Scientist: The target is a Paenibacillus protein containing a microcin J25-processing protein McjB C-terminal domain, and the sequence may cover just one domain.

Target sequence: MTLRRLRLLLVHDKALLALLPETLWRLMLVRIQLLFPFARTAPQLGVKSLESPAVSKPSDLRRIQQITKAIRVMSRYTPWKSTCMVRAVAALKMLEKRGIESTLYMGVARDKQGQMIAHAWLRSGSHYVSGDDAMQGFVVVEKFAKVLQAE

Starting minibinder, 92 residues: NDEEDDAEFAPLVADVEAVEALNEEELTPEEIKKHYWRLKMAALQGALDVGDAEKALRFLKKLRKRAKRRGKKVLAKILTAVIDEWDEKNNQ

Folding the sequences together gives this model.
């Protein structure tokens, strides 16, 4: 992405611009958090082996899309590498802050050469906030649903 | 190579050894489920940390072989379940 394209995007989407500082903060905190054993992270991801609803509230759709873009933009410009797990957990926490449910998936697949690959991705409603449902052939090893208990 | 693999996957090895130290005759089905989940997540985290899930799969198979040699039948069954989930239905 060229600097001109980045500048044009930010001028036309002020809601995205407002998310970037928070996104940077979340990517940094999650990167630090993942240096600790997974057992410390697991309770924050939600209920294991559960899925959040496949349909989003209409009022949440824009927020979900903006957080998706913010994670994509900021992960390219941070001085550290934001792995798929870092991006997925950061998105999860940003959605949680806004009361939006999500499901984190962790799975494995074989690529065209038959080699095993592992990936982590996040879904909210019908949208893949981090990663892509086009990763057909992935075996979901575990999932965590961040669901809202209060009505 | 074996020593290097153990060091690269040290957190997974530590979890496997913790389960190996347990008395298998005293394990309840619920405890077995808990240890299955623990080892499943440790293996997946290892694959993501190392960045090489194929290597992690081969190492899981090595750990299963060690468990069988040491007479740890329940641990070997747990590791088999983890491996089979990664290979889907590599039954056969």

What is the site like?

Colleague: It spans nonpolar strand residues of the target, including Met106, Val108, Met116 and Val141, and a helical patch around Phe38, with charged Arg110 and Glu142 alongside. All structures and outcomes here are computed predictions, untested by experiment.

Scientist: Is it true that mutating the binder's lysine 40 to glutamate leaves binding unaffected?

Colleague: No, predicted binding drops. Lys40, in helix 2, forms a salt bridge with target Glu142 and a hydrogen bond to the backbone of Val141. Glutamate still rests against Val141 but loses both polar links, and its charge probably suits Glu142 poorly. The start remains our reference, the best design so far.

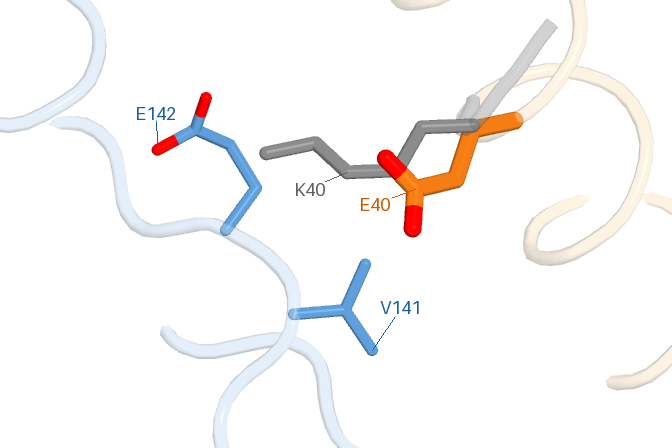
Lysine 40 to glutamate, with the old side chain gray, the new one orange, and target Val141 and Glu142 blue. Each close-up shows one of several predicted models, with close polar atoms joined by dashes; the discussion ignores those that don't recur across predictions.

Scientist: True or false: with asparagine 90 to alanine, the design binds less well than the reference.

Colleague: False; it is predicted to bind better. Asn90, in helix 4, has no steady partner, whereas alanine nestles against target Ala109, Arg110 and Met116. A small nonpolar group seems to fit here, even though binder Glu54 loses its salt bridge to Arg110. Ala90 joins the reference.

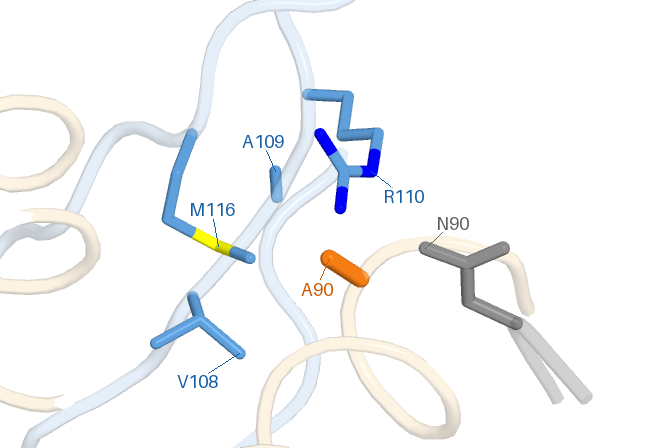
Asparagine 90 to alanine, with the old binder laid onto the new pose, beside target Val108, Ala109, Arg110 and Met116.

Scientist: Tighter or looser binding after tryptophan 86 to leucine?

Colleague: Tighter, in the prediction. In helix 4, Trp86 touches target Met116, while leucine reaches both Met116 and Val141. Binder Ala90 also gains target Val108, and binder Glu54 regains its salt bridge, though binder Lys89 loses a hydrogen bond to the target's Val140 backbone. Removing the bulky ring may let the helix settle better. Leu86 is carried forward.

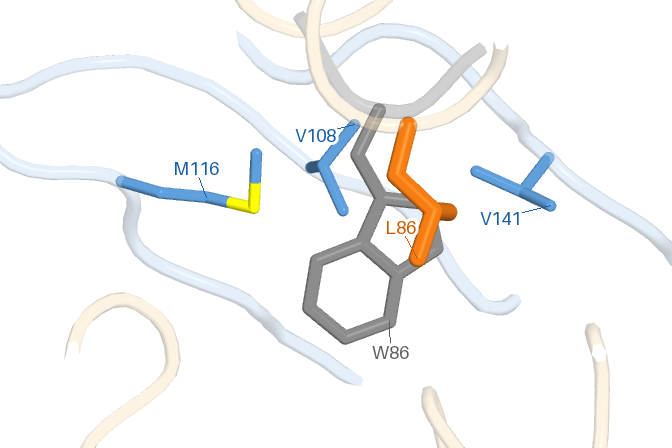
Tryptophan 86 to leucine, with target Val108, Met116 and Val141.

Scientist: How does the leucine 57 to phenylalanine design compare with the reference in affinity?

Colleague: Its predicted affinity matches closely. Either side chain at this helix 3 position leans on target Met116, so the larger ring apparently adds little. Leu57 stays.

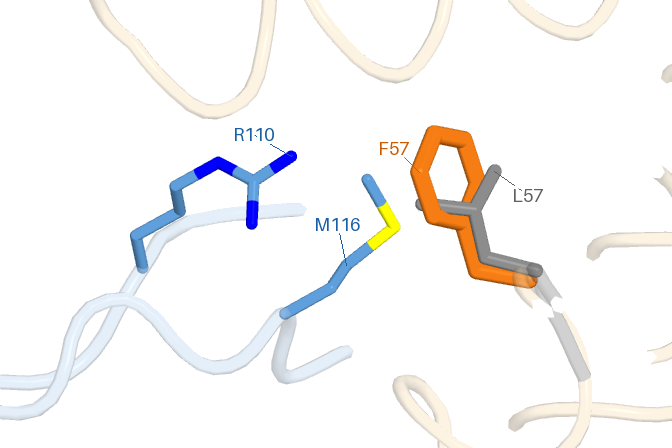
Leucine 57 to phenylalanine, with target Arg110 and Met116.

Scientist: Does lysine 89 to glycine help or hurt?

Colleague: It hurts predicted binding. Lys89, in helix 4, lies against target Val139 and Val141, a reminder that lysine has a long hydrocarbon stem. Glycine only grazes Val108 and Val139. The lost packing is a likely cause, and glycine may also destabilize the helix. Lys89 stays.

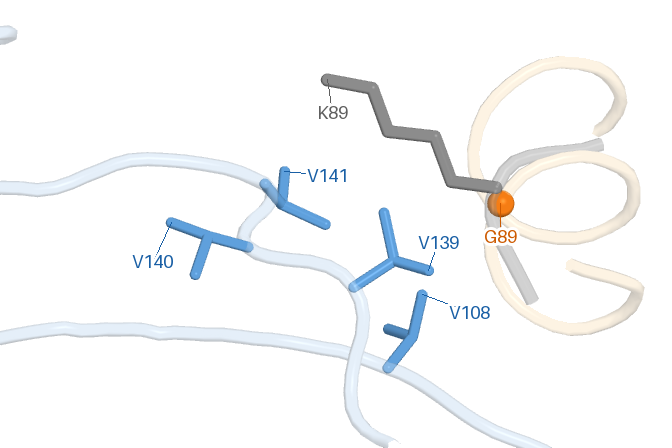
Lysine 89 to glycine, with target Val108, Val139, Val140 and Val141.

Scientist: Is binding enhanced by tryptophan 37 to leucine?

Colleague: No, it is predicted to diminish. From helix 2, Trp37 spreads across target Phe38, Lys48 and Phe144 and hydrogen-bonds to Glu142. Leucine merely brushes Lys48. This spot seems to need the ring's breadth, its hydrogen bond donor, or both, so Trp37 is kept.

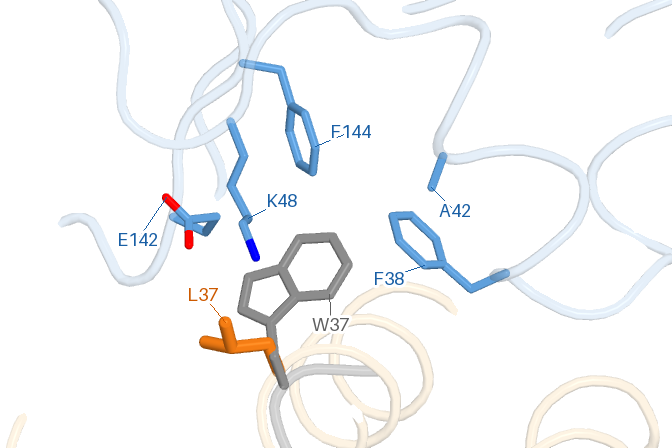
Tryptophan 37 to leucine, with target Phe38, Ala42, Lys48, Glu142 and Phe144.

Scientist: Is it true that valine 50 to threonine leaves binding unaffected?

Colleague: Yes, modelled binding is essentially unaffected. Neither residue at this helix 2 position keeps in contact with the target, which probably explains why adding a hydroxyl matters so little. Val50 stays.

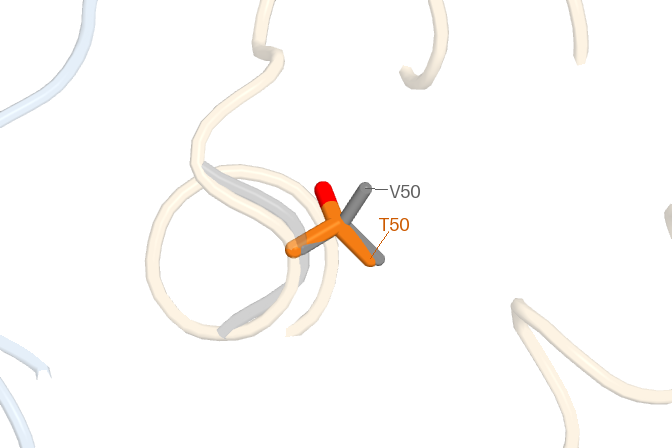
Valine 50 to threonine, with no target residue close enough to draw.

Scientist: True or false: glutamine 92 to methionine weakens binding relative to the reference.

Colleague: False; it is expected to bind just as well. Both residues touch target Val139 from the loop at the binder's end, and the greasier methionine finds no further partner. Gln92 stays.

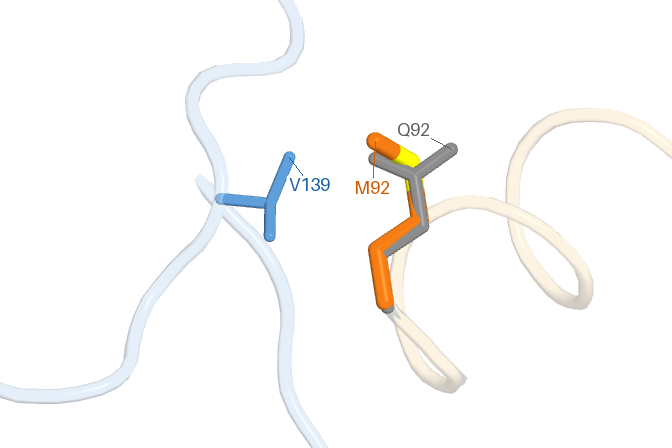
Glutamine 92 to methionine, with target Val139.

Scientist: Tighter or looser after alanine 90 to glutamine?

Colleague: Looser, as computed. Ala90 sits against target Val108, Ala109 and Met116, but glutamine holds no lasting contact, and binder Leu86 loses target Val141. Like the original asparagine, glutamine is probably too large or too polar for this close approach. Ala90 is retained.

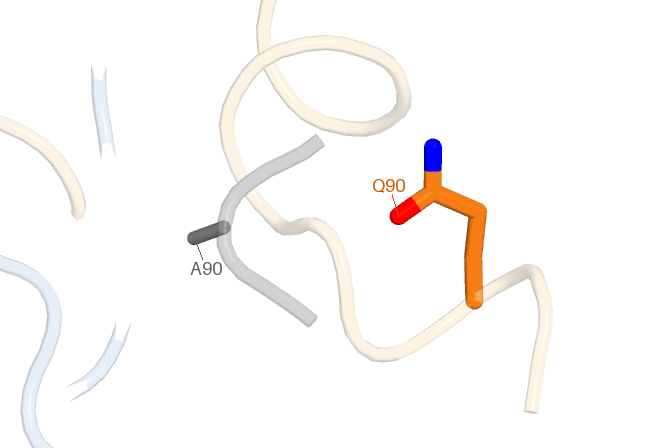
Alanine 90 to glutamine, with the old binder laid onto the new pose and no target residue close enough to draw.

Scientist: How does aspartate 49 to asparagine compare with the reference in affinity?

Colleague: It outperforms the reference in the prediction. Asp49, in helix 2, has a salt bridge with target Arg31. Asparagine instead hydrogen-bonds to the backbone of target Leu34, its amide offering a donor that aspartate lacks. Binder Gln45 also bonds to that backbone, while binder Asp15 gains packing against target Phe38 and a hydrogen bond to the Ala39 backbone. This network plausibly outweighs the lost charge pair. Asn49 joins the reference.

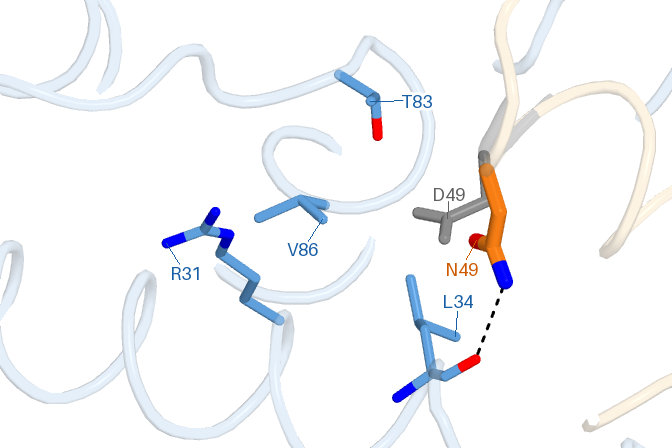
Aspartate 49 to asparagine, with target Arg31, Leu34, Thr83 and Val86.

Scientist: Does asparagine 91 to aspartate help or hurt?

Colleague: Neither, by the prediction. This helix 4 residue exchanges a hydrogen bond to target Arg110 for a salt bridge with it. The added attraction may be offset by the cost of drawing a charge away from water. Asn91 stays.

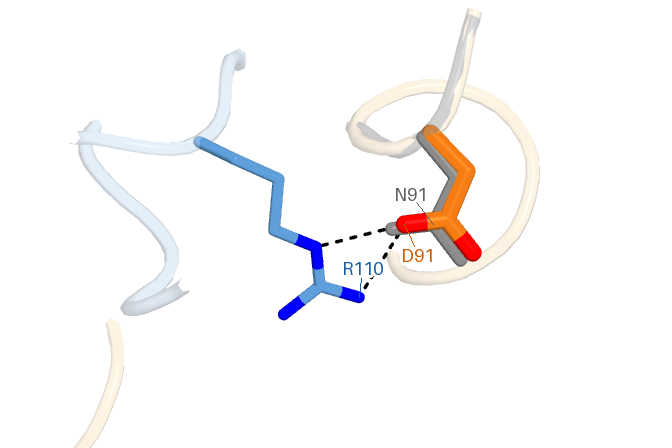
Asparagine 91 to aspartate, with target Arg110.

Scientist: Is binding enhanced by the binder's arginine 38 to glutamine mutation?

Colleague: No, predicted binding is essentially unaltered. Arg38, in helix 2, only skims target Phe38 and Ala39, and glutamine skims just Phe38. There seems little to lose, and Arg38 stays.

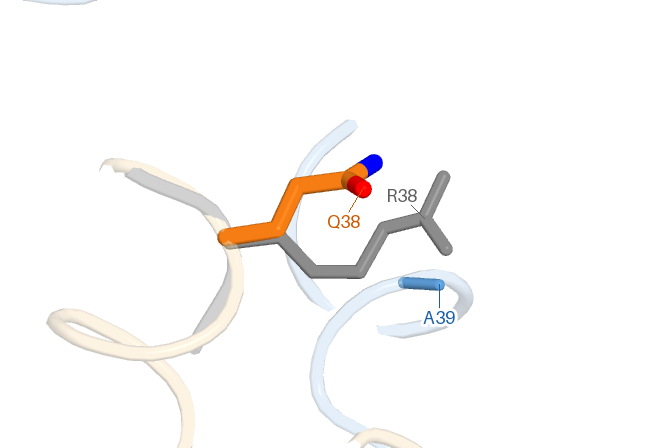
Arginine 38 to glutamine, with target Ala39.

Scientist: Is it true that methionine 41 to asparagine leaves binding unaffected?

Colleague: Yes, computed binding is about the same. Met41, in helix 2, contacts target Phe38, Met106, Glu142 and Phe144. Asparagine gives up Met106 and Phe144 but adds a hydrogen bond to Glu142, while binder Leu48 picks up target Met106 and Ala120. These changes may balance out. Met41 stays.

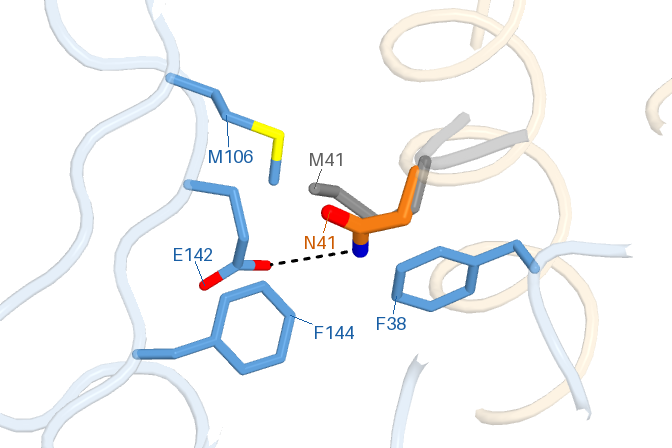
Methionine 41 to asparagine, with target Phe38, Met106, Glu142 and Phe144.

Scientist: True or false: with Asn49 now in place, glutamine 92 to methionine weakens binding.

Colleague: False; predicted binding is again just as good. Either side chain meets target Val139, so the trade appears even in this background too. The reference keeps Gln92.

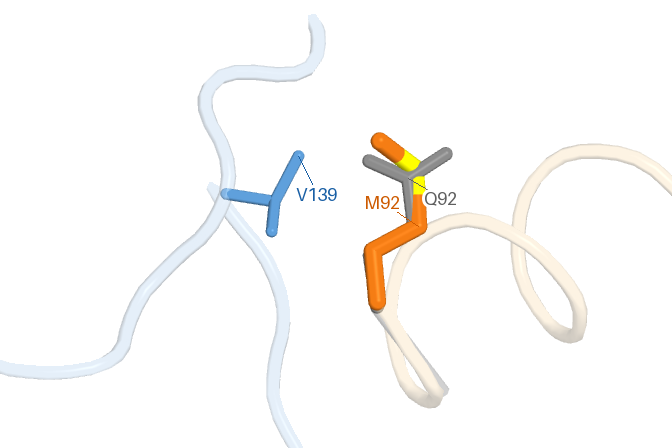
Glutamine 92 to methionine, beside target Val139.

Scientist: Tighter or looser after methionine 41 to aspartate?

Colleague: Looser, as modelled. Aspartate loses target Met106 and Phe144 and, despite a new salt bridge with Lys48, puts negative charge beside Glu142. Binder Trp37 and Asp15 also lose their packing against target Phe38. Since the similarly sized asparagine is tolerated, repulsion is a likelier cause than lost bulk. Met41 is kept.

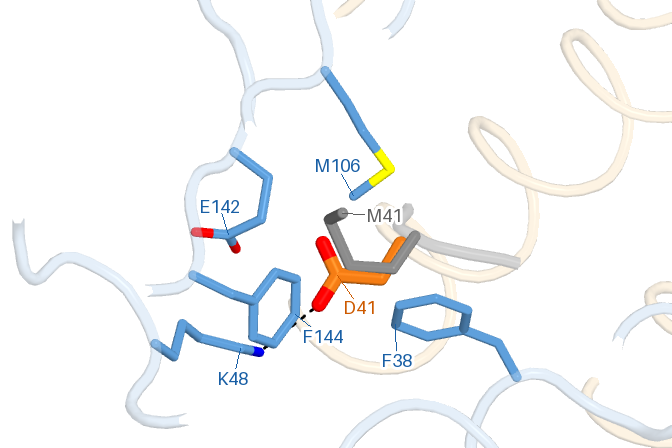
Methionine 41 to aspartate, with target Phe38, Lys48, Met106, Glu142 and Phe144.

Scientist: How does arginine 38 to valine compare with the reference in affinity?

Colleague: The predicted affinities match closely. Valine rests on target Ala39, which arginine only grazes, yet that brings no clear benefit. As with glutamine, the position seems peripheral. Arg38 stays.

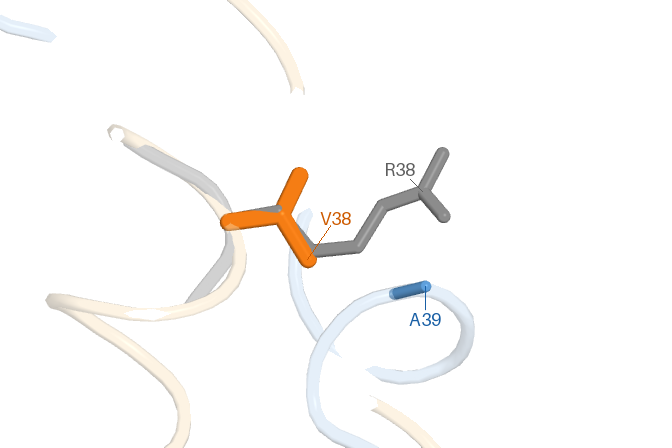
Arginine 38 to valine, with target Ala39.

Scientist: Which design is best overall?

Colleague: The one combining asparagine 90 to alanine, tryptophan 86 to leucine and aspartate 49 to asparagine. It is predicted to bind far better than the start, and its interface is modelled with confidence.

Its sequence: NDEEDDAEFAPLVADVEAVEALNEEELTPEEIKKHYWRLKMAALQGALNVGDAEKALRFLKKLRKRAKRRGKKVLAKILTAVIDELDEKANQ

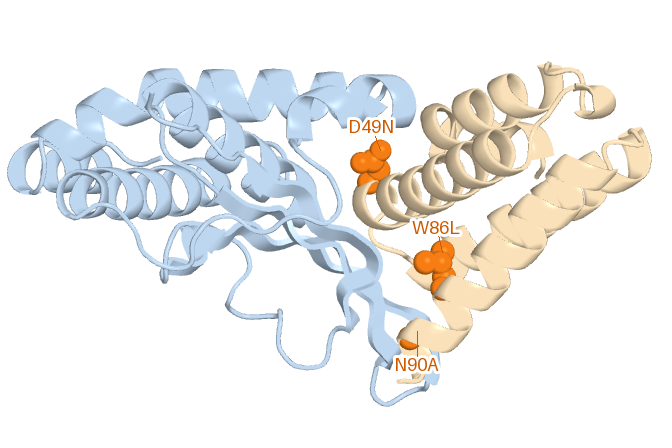
The whole final complex, with the target pale blue, the binder pale orange, and side chains that differ from the start as orange spheres.

Scientist: What does this target want from a binder?

Colleague: On binder helix 2, the predictions favor a broad aromatic Trp37 against target Phe38 and Phe144, lysine at 40 near Val141 and Glu142, and a neutral residue at 41, either methionine or asparagine. At 49 they prefer an amide that can bond to the target's Leu34 backbone.

On helix 4, they favor a medium aliphatic Leu86 against target Met116 and Val141, the long Lys89 across Val139 and Val141, and a small Ala90 beside Val108, Ala109 and Met116. Binder positions 38, 50, 57, 91 and 92 tolerate the mutations tried.

They disfavor negative charge at binder positions 40 and 41, shrinking 37 to leucine or 89 to glycine, a bulky tryptophan at 86, and the larger, polar amides at 90.